# Tuning a nanobody against an ASCH domain protein

The target is an ASCH domain-containing protein from Rhodococcus, possibly one domain of it. The site considered here combines a strand near its N-terminus with neighboring helices and loops.

Target sequence: MIIEVTEKIVRVRESDDLKRLHAEFSAVPPSAVAANVLVTSGLASAVEGDHILVSASALRELAGQSATTQDWSDSYQKMIDYAAGKGWYNPAADTIRVHIEVATTHHSE

Starting nanobody (VHH): QVQLVETGGGLVQAGGSLRLSCAASGSTSGIRAMGWFRQAPGKEREFVATIGGSGVTTYYADSVKGRFTISRDNGKNMVYLQMHSLKPEDTAIYYCAALVLKRGSGVALYWYWGQGTQVTVSS

Computed backbone of the complex, before any changes:
């Protein structure tokens, strides 16, 4: 699952791949506009250094709308449980710590 | 699709105040956030302020913090920008913007833009 963020778009791609989760920003480092687009959408509460703090409930709602498998919601919960075991899930805030990948050469042609 | 109409722009003296309004109409059910961007002559469009769908979460550019206030009418697709202590540097076209949920090859949130309203701050 990939959270793609630009100054115009927040997109969730590969919603059926629950074995990995990361964020991609279209520019290096994330601009204040891109961070604001993400936070005010309600998908994340913060952009911090090399990660974002993603709302687990907001991501479930957004990503679930493009999911194609019947067991997706259960598989999503297993991803959250895995993140909790790694210390990446904050149950008090309902947030997942999600790694940022910085794409400097990934453009559509 | 979604249509955004800005009002309240104009000419104002430095140190003065203006209130911008924006109405969203058409396909508004997917709106997740609303806000304001601006573009000064010869510059790129820049972020000013945004407000989340609940009207609680606000975010401001550093250059306008403490001078500008964004607000939203709950349950209505109206957003307001109250501007105080205006400076010549605030001279720009101000665009209302809406962040809209779209489905396609994935789920995406897109910014839609109004036509803009001119704000001119004279020294």

All structures and binding effects described here are computed, not measured. Residues are numbered sequentially along each chain, not by an antibody scheme. Each candidate adds substitutions to the incumbent, the best design so far, and is compared with it. The first incumbent is the starting nanobody, which has no reliable pose on the target.

## Candidate 1

What does R103Y+L109A do in CDR3?

Result: It is predicted to be harmful. Neither version docks convincingly, so contacts cannot explain why.

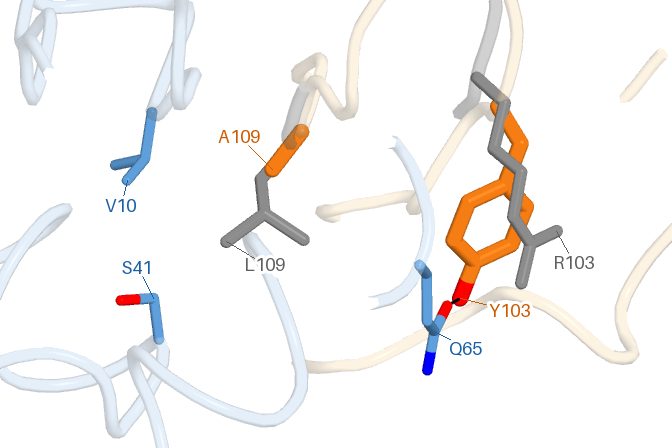
R103Y+L109A near target V10, S41 and Q65, with old side chains gray, new ones orange and target residues blue. Each close-up shows one of several predicted models, with close polar atoms joined by dashes; the description keeps to bonds found in a majority of the models.

## Candidate 2

How does R32S+R103D+L109G, spanning CDR1 and CDR3, fare?

Result: Predicted affinity is lower. Two positive charges and a hydrophobic side chain go, but without a dependable pose the cause is unclear.

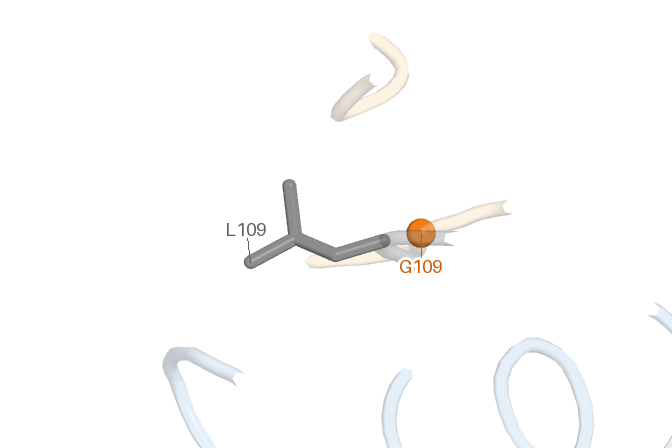
L109G, with the old binder overlaid on the new pose and no target residue close enough to draw.

## Candidate 3

What follows from A33V+G106R, in the same two loops?

Result: The pair is predicted to diminish binding. Placement remains uncertain, leaving no contacts to interpret.

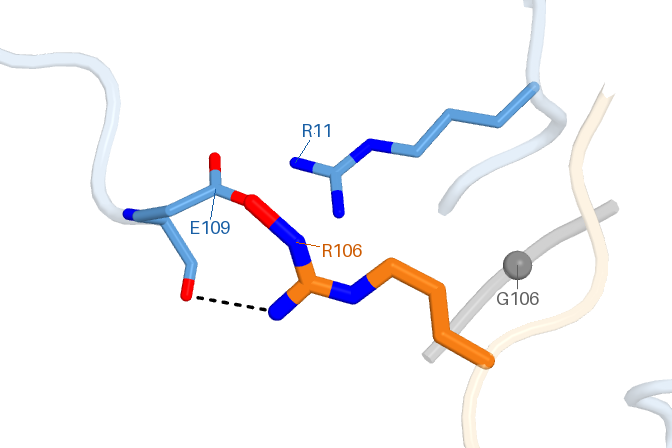
G106R near target R11 and E109, with the old binder overlaid on the new pose.

## Candidate 4

What about G106D+A108S in CDR3?

Result: This is predicted to be helpful and becomes the incumbent. A credible pose emerges: D106 lies against target R11 and R13, while S108 packs and hydrogen-bonds with R11. An acid and a hydroxyl plausibly suit this arginine-rich strand, though their effects are not separated.

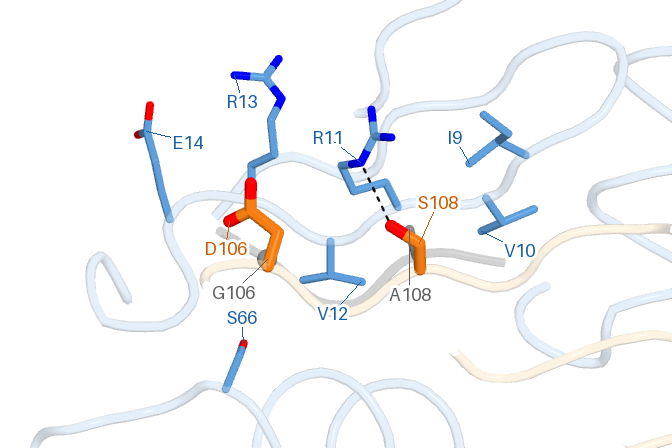
G106D+A108S beside target R11, R13 and their neighbors.

## Candidate 5

How does Y59K+D106R+L109I, across CDR2 and CDR3, compare?

Result: Predicted affinity is far lower, and the pose becomes unreliable. Y59 had no lasting contact, but L109 paired its backbone with target V10 and touched L62. Replacing D106 with arginine may also bring repulsion from target R11 and R13.

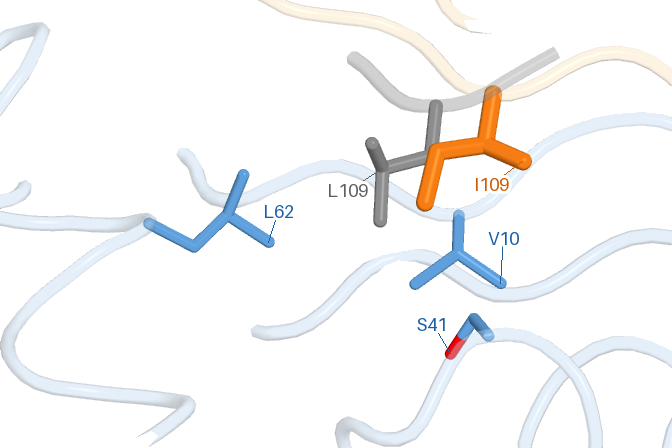
L109I near target V10, S41 and L62.

## Candidate 6

What is the effect of L101H+S108K in CDR3?

Result: It is predicted to be very harmful. L101 only grazed target L62 and Q65, whereas S108 hydrogen-bonded to R11. A lysine beside that arginine might explain why no clear pose survives.

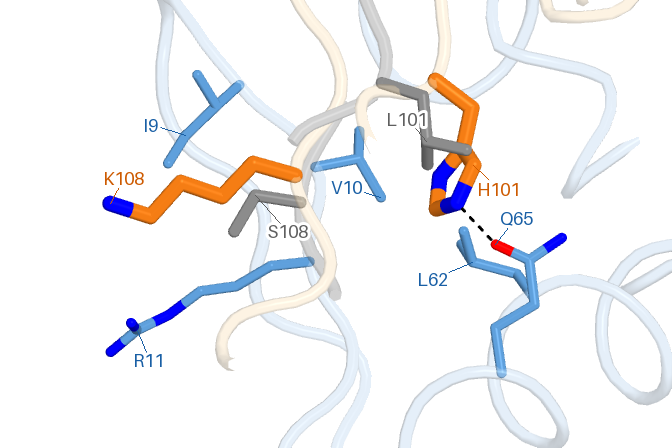
L101H+S108K near target R11, L62 and Q65.

## Candidate 7

What happens with Y59H+L101F, in CDR2 and CDR3?

Result: These substitutions are predicted to diminish binding. Docking turns uncertain, which the minimal contacts of Y59 and L101 do not explain.

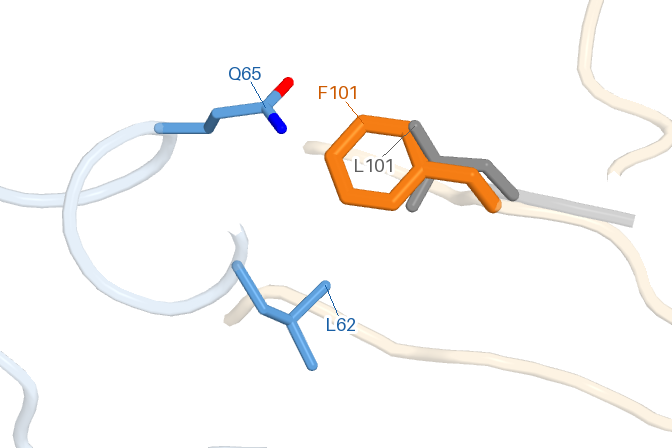
L101F near target L62 and Q65.

## Candidate 8

Where does V107Y+L109R in CDR3 lead?

Result: Predicted affinity falls sharply, with no trustworthy pose. V107 and L109 paired their backbones with target V12 and V10, and both touched L62. A large ring and a charge probably fit this hydrophobic patch poorly.

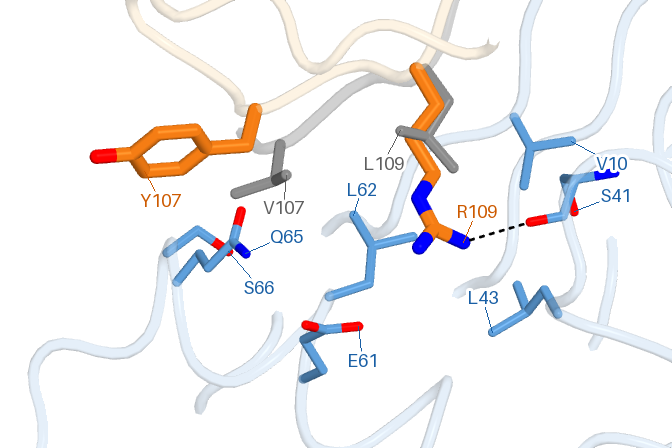
V107Y+L109R near target V10, L62 and S66.

## Candidate 9

And V107H+S108L in the same loop?

Result: The combination is predicted to be harmful, and the pose is again doubtful. Histidine may pack less well than valine against target L62 and S66, and leucine lacks serine's hydroxyl for R11.

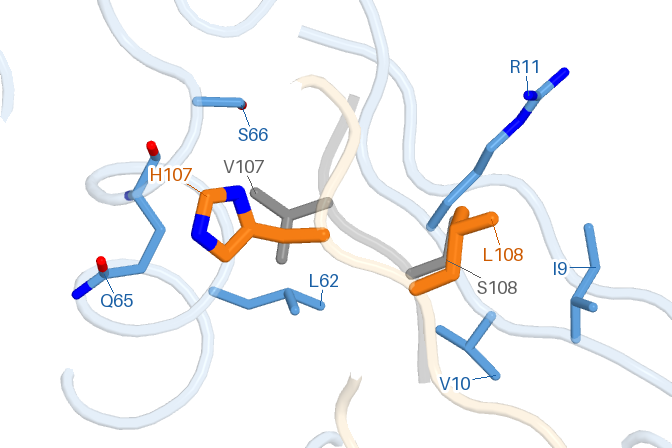
V107H+S108L near target R11, L62 and S66.

## Candidate 10

What does V56G+Y59I+Y110E do across CDR2 and CDR3?

Result: It is predicted to boost binding greatly and becomes the incumbent. Position 56 stays off the target, and I59 brushes target V39. E110 keeps tyrosine's packing on I9, but positions 108 and 110 both lose hydrogen bonds to R11. These contacts do not explain the gain, although an acid may suit nearby target K8 and R11.

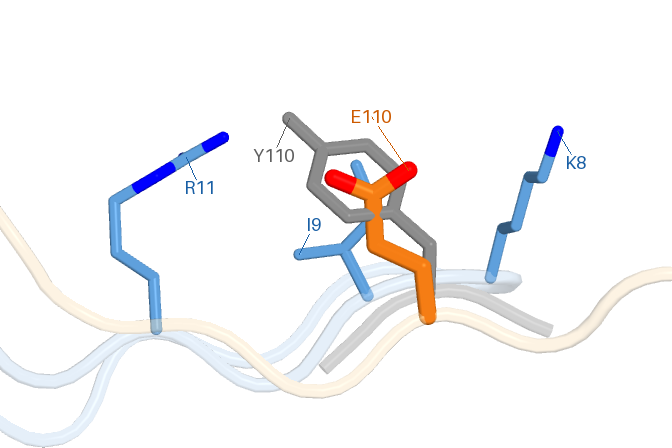
Y110E near target K8, I9 and R11.

## Candidate 11

How does R32Y+L99G+W111F, in CDR1 and CDR3, fare?

Result: Predicted affinity is higher, so all three carry forward. R32 merely skimmed target Q65, while Y32 hydrogen-bonds to E61 and packs against E61 and L62. G99 gives up leucine's contact with S41. F111 loses tryptophan's hydrogen bond to T40, keeps the backbone pairing with K8, and nestles among K8, V37, T40 and S41.

Binder framework residues E44, R45 and F47 also gain contacts with target A32, N36 and V39, respectively. Smaller side chains at 99 and 111 may let the nanobody sit closer.

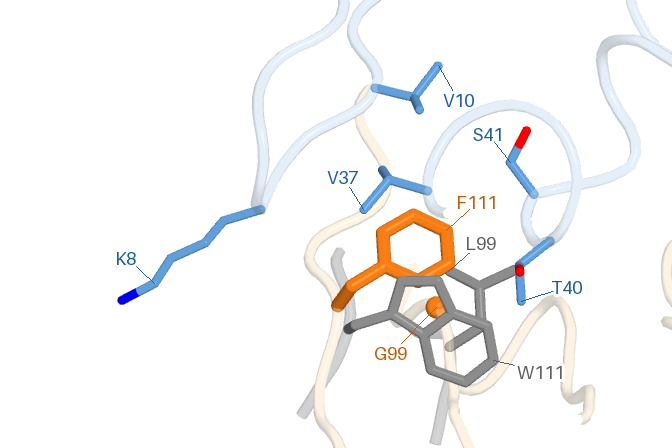
L99G+W111F near target K8, V37, T40 and S41.

## Candidate 12

What comes of S54R+L109A+E110D, in CDR2 and CDR3?

Result: The set is predicted to diminish binding severely, leaving no reliable pose. S54 hydrogen-bonded to target E61 through both backbone and side chain, L109 packed against S41, and E110 lightly touched K8. Losing the hydroxyl and leucine's bulk could both matter.

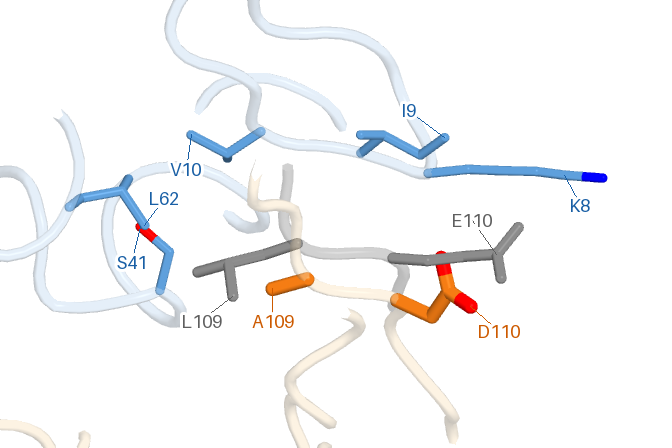
L109A+E110D near target K8, V10, S41 and L62.

## Candidate 13

What does A33T+V107I do in CDR1 and CDR3?

Result: It is predicted to be helpful and becomes the incumbent. T33 retains alanine's contact with target S41 and adds a hydrogen bond to the T40 backbone. I107 keeps valine's backbone pairing and its packing against V12, L62 and S66, perhaps filling that space better.

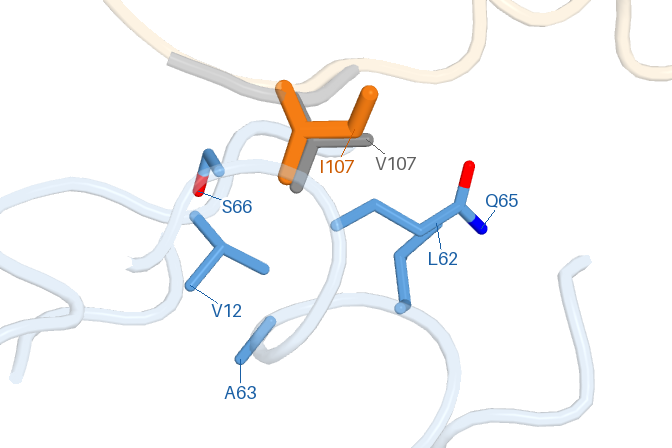
V107I among target V12, L62 and S66.

## Candidate 14

What about Y32V+T33I in CDR1?

Result: Predicted affinity is much lower, and placement becomes uncertain. Both substitutions remove hydroxyls, so lost hydrogen bonds to target E61 and the T40 backbone are a likely cause.

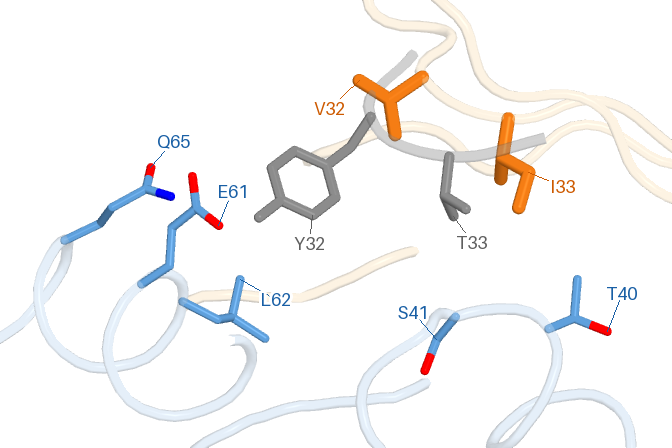
Y32V+T33I near target T40, S41, E61 and L62.

## Candidate 15

How does S54R+S108E+E110W, across CDR2 and CDR3, compare?

Result: It is predicted to be strongly harmful, and the pose shifts. R54 keeps the backbone hydrogen bond to target E61 but lacks serine's side-chain bond. Position 108 leaves R11 and only grazes K8 and I9, while position 110 moves from K8 to bond with T40.

Binder L101 and S105 gain contacts, but T33, E44 and R45 lose theirs with target T40, A32 and N36. The new arrangement apparently compensates poorly.

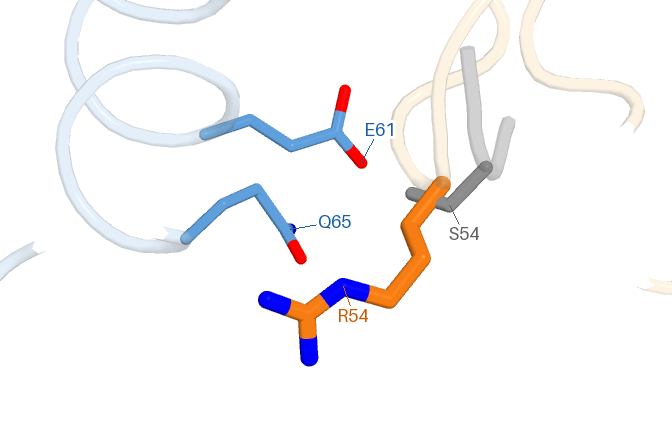
S54R near target E61 and Q65.

## Candidate 16

What follows from T33I+L109F, in CDR1 and CDR3?

Result: Predicted affinity drops steeply. I33 still touches target S41 but loses threonine's bond to T40. F109 keeps the V10 pairing and S41 contact and adds L62. However, binder F47 and T50 lose hydrogen bonds to N36 and T40, and I107 stops packing on V12. The bulkier side chains may loosen the surrounding fit.

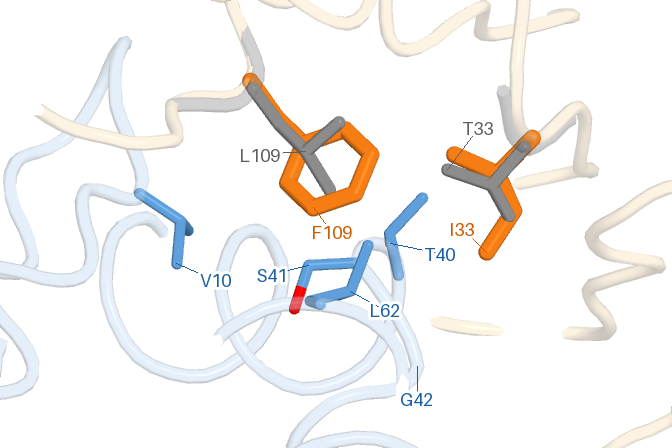
T33I+L109F near target V10, T40, S41 and L62.

## Candidate 17

What is the effect of S54T+A97S+F111Q, in CDR2 and CDR3?

Result: It is predicted to be harmless, with affinity about level, so the incumbent stays. T54 preserves both bonds to target E61, and S97, like alanine, only brushes T40. Q111 adds a backbone hydrogen bond to K8 but stops packing on T40 and S41. Binder R45 gains contact with V33, while hydrogen bonds from T33, R45 and F47 disappear. Gains and losses may offset each other.

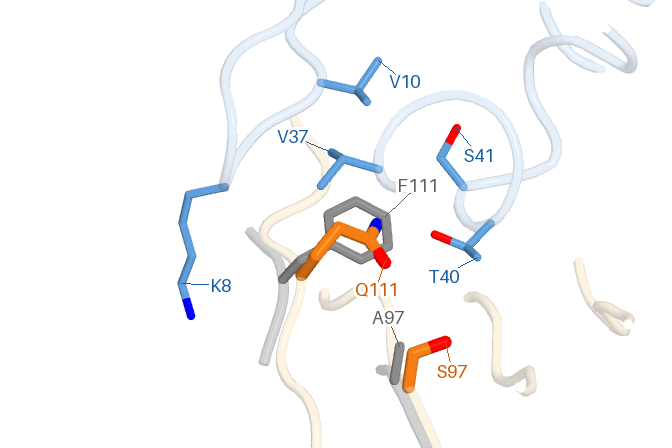
A97S+F111Q near target K8, V37, T40 and S41.

## Candidate 18

What does G55S+I59Y do in CDR2?

Result: The pair is predicted to boost binding and is kept. Binder position 55 makes no lasting contact either way. The restored Y59 packs on target G42, as isoleucine now did, and adds a hydrogen bond to target S55, a plausible source of the gain.

Elsewhere, binder R45 gains packing with V33 and N36, and L109 with L62. R45 and F47 lose backbone bonds to N36, and W113 leaves K8.

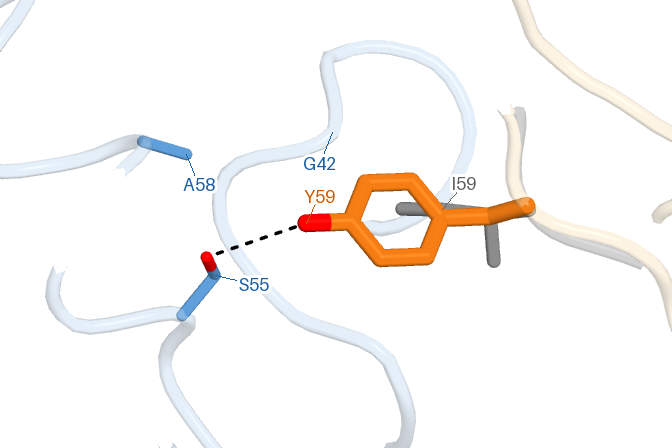
I59Y near target G42, S55 and A58.

## The best design

Candidate 18 is the overall best, with a confidently modelled interface and far higher predicted affinity than the start. It carries R32Y+A33T+G55S+V56G+L99G+G106D+V107I+A108S+Y110E+W111F.

Final sequence: QVQLVETGGGLVQAGGSLRLSCAASGSTSGIYTMGWFRQAPGKEREFVATIGGSSGTTYYADSVKGRFTISRDNGKNMVYLQMHSLKPEDTAIYYCAAGVLKRGSDISLEFYWGQGTQVTVSS

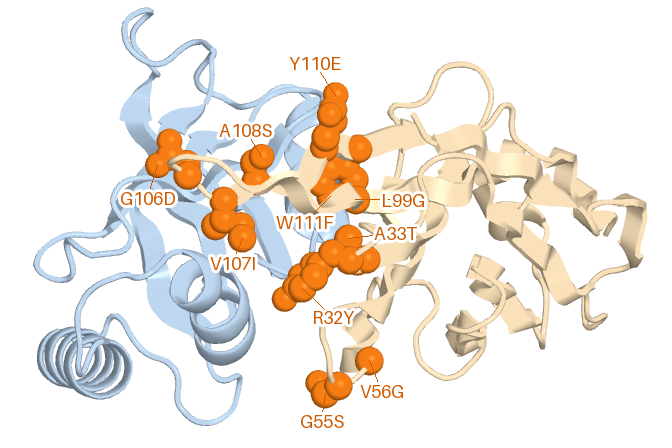
The final complex, with the target pale blue, the binder pale orange and side chains that differ from the start as orange spheres.

## What this target wants

The predictions favor a CDR3 that runs along the target's N-terminal strand, pairing the backbones of binder 107, 109 and 111 with target V12, V10 and K8. Aliphatic I107 and L109 cover target L62, while F111 lies against V37, T40 and S41, though glutamine appears tolerable there. Acidic D106 and E110 and small, polar S108 face target R13, R11 and K8.

Hydroxyls are favored around this core. Binder Y32 and serine or threonine at 54 engage target E61, T33 and T50 reach the T40 backbone, and Y59 bonds to target S55. Binder R103 hydrogen-bonds to Q65, and framework F37, E44, R45 and F47 rest on the helix spanning target A32 to T40.

The predictions disfavor positive charge at binder 54, 106 and 108, aromatic rings at 107, replacing L109, and valine or isoleucine at 33. Because substitutions always came in groups, each single-position preference remains an inference.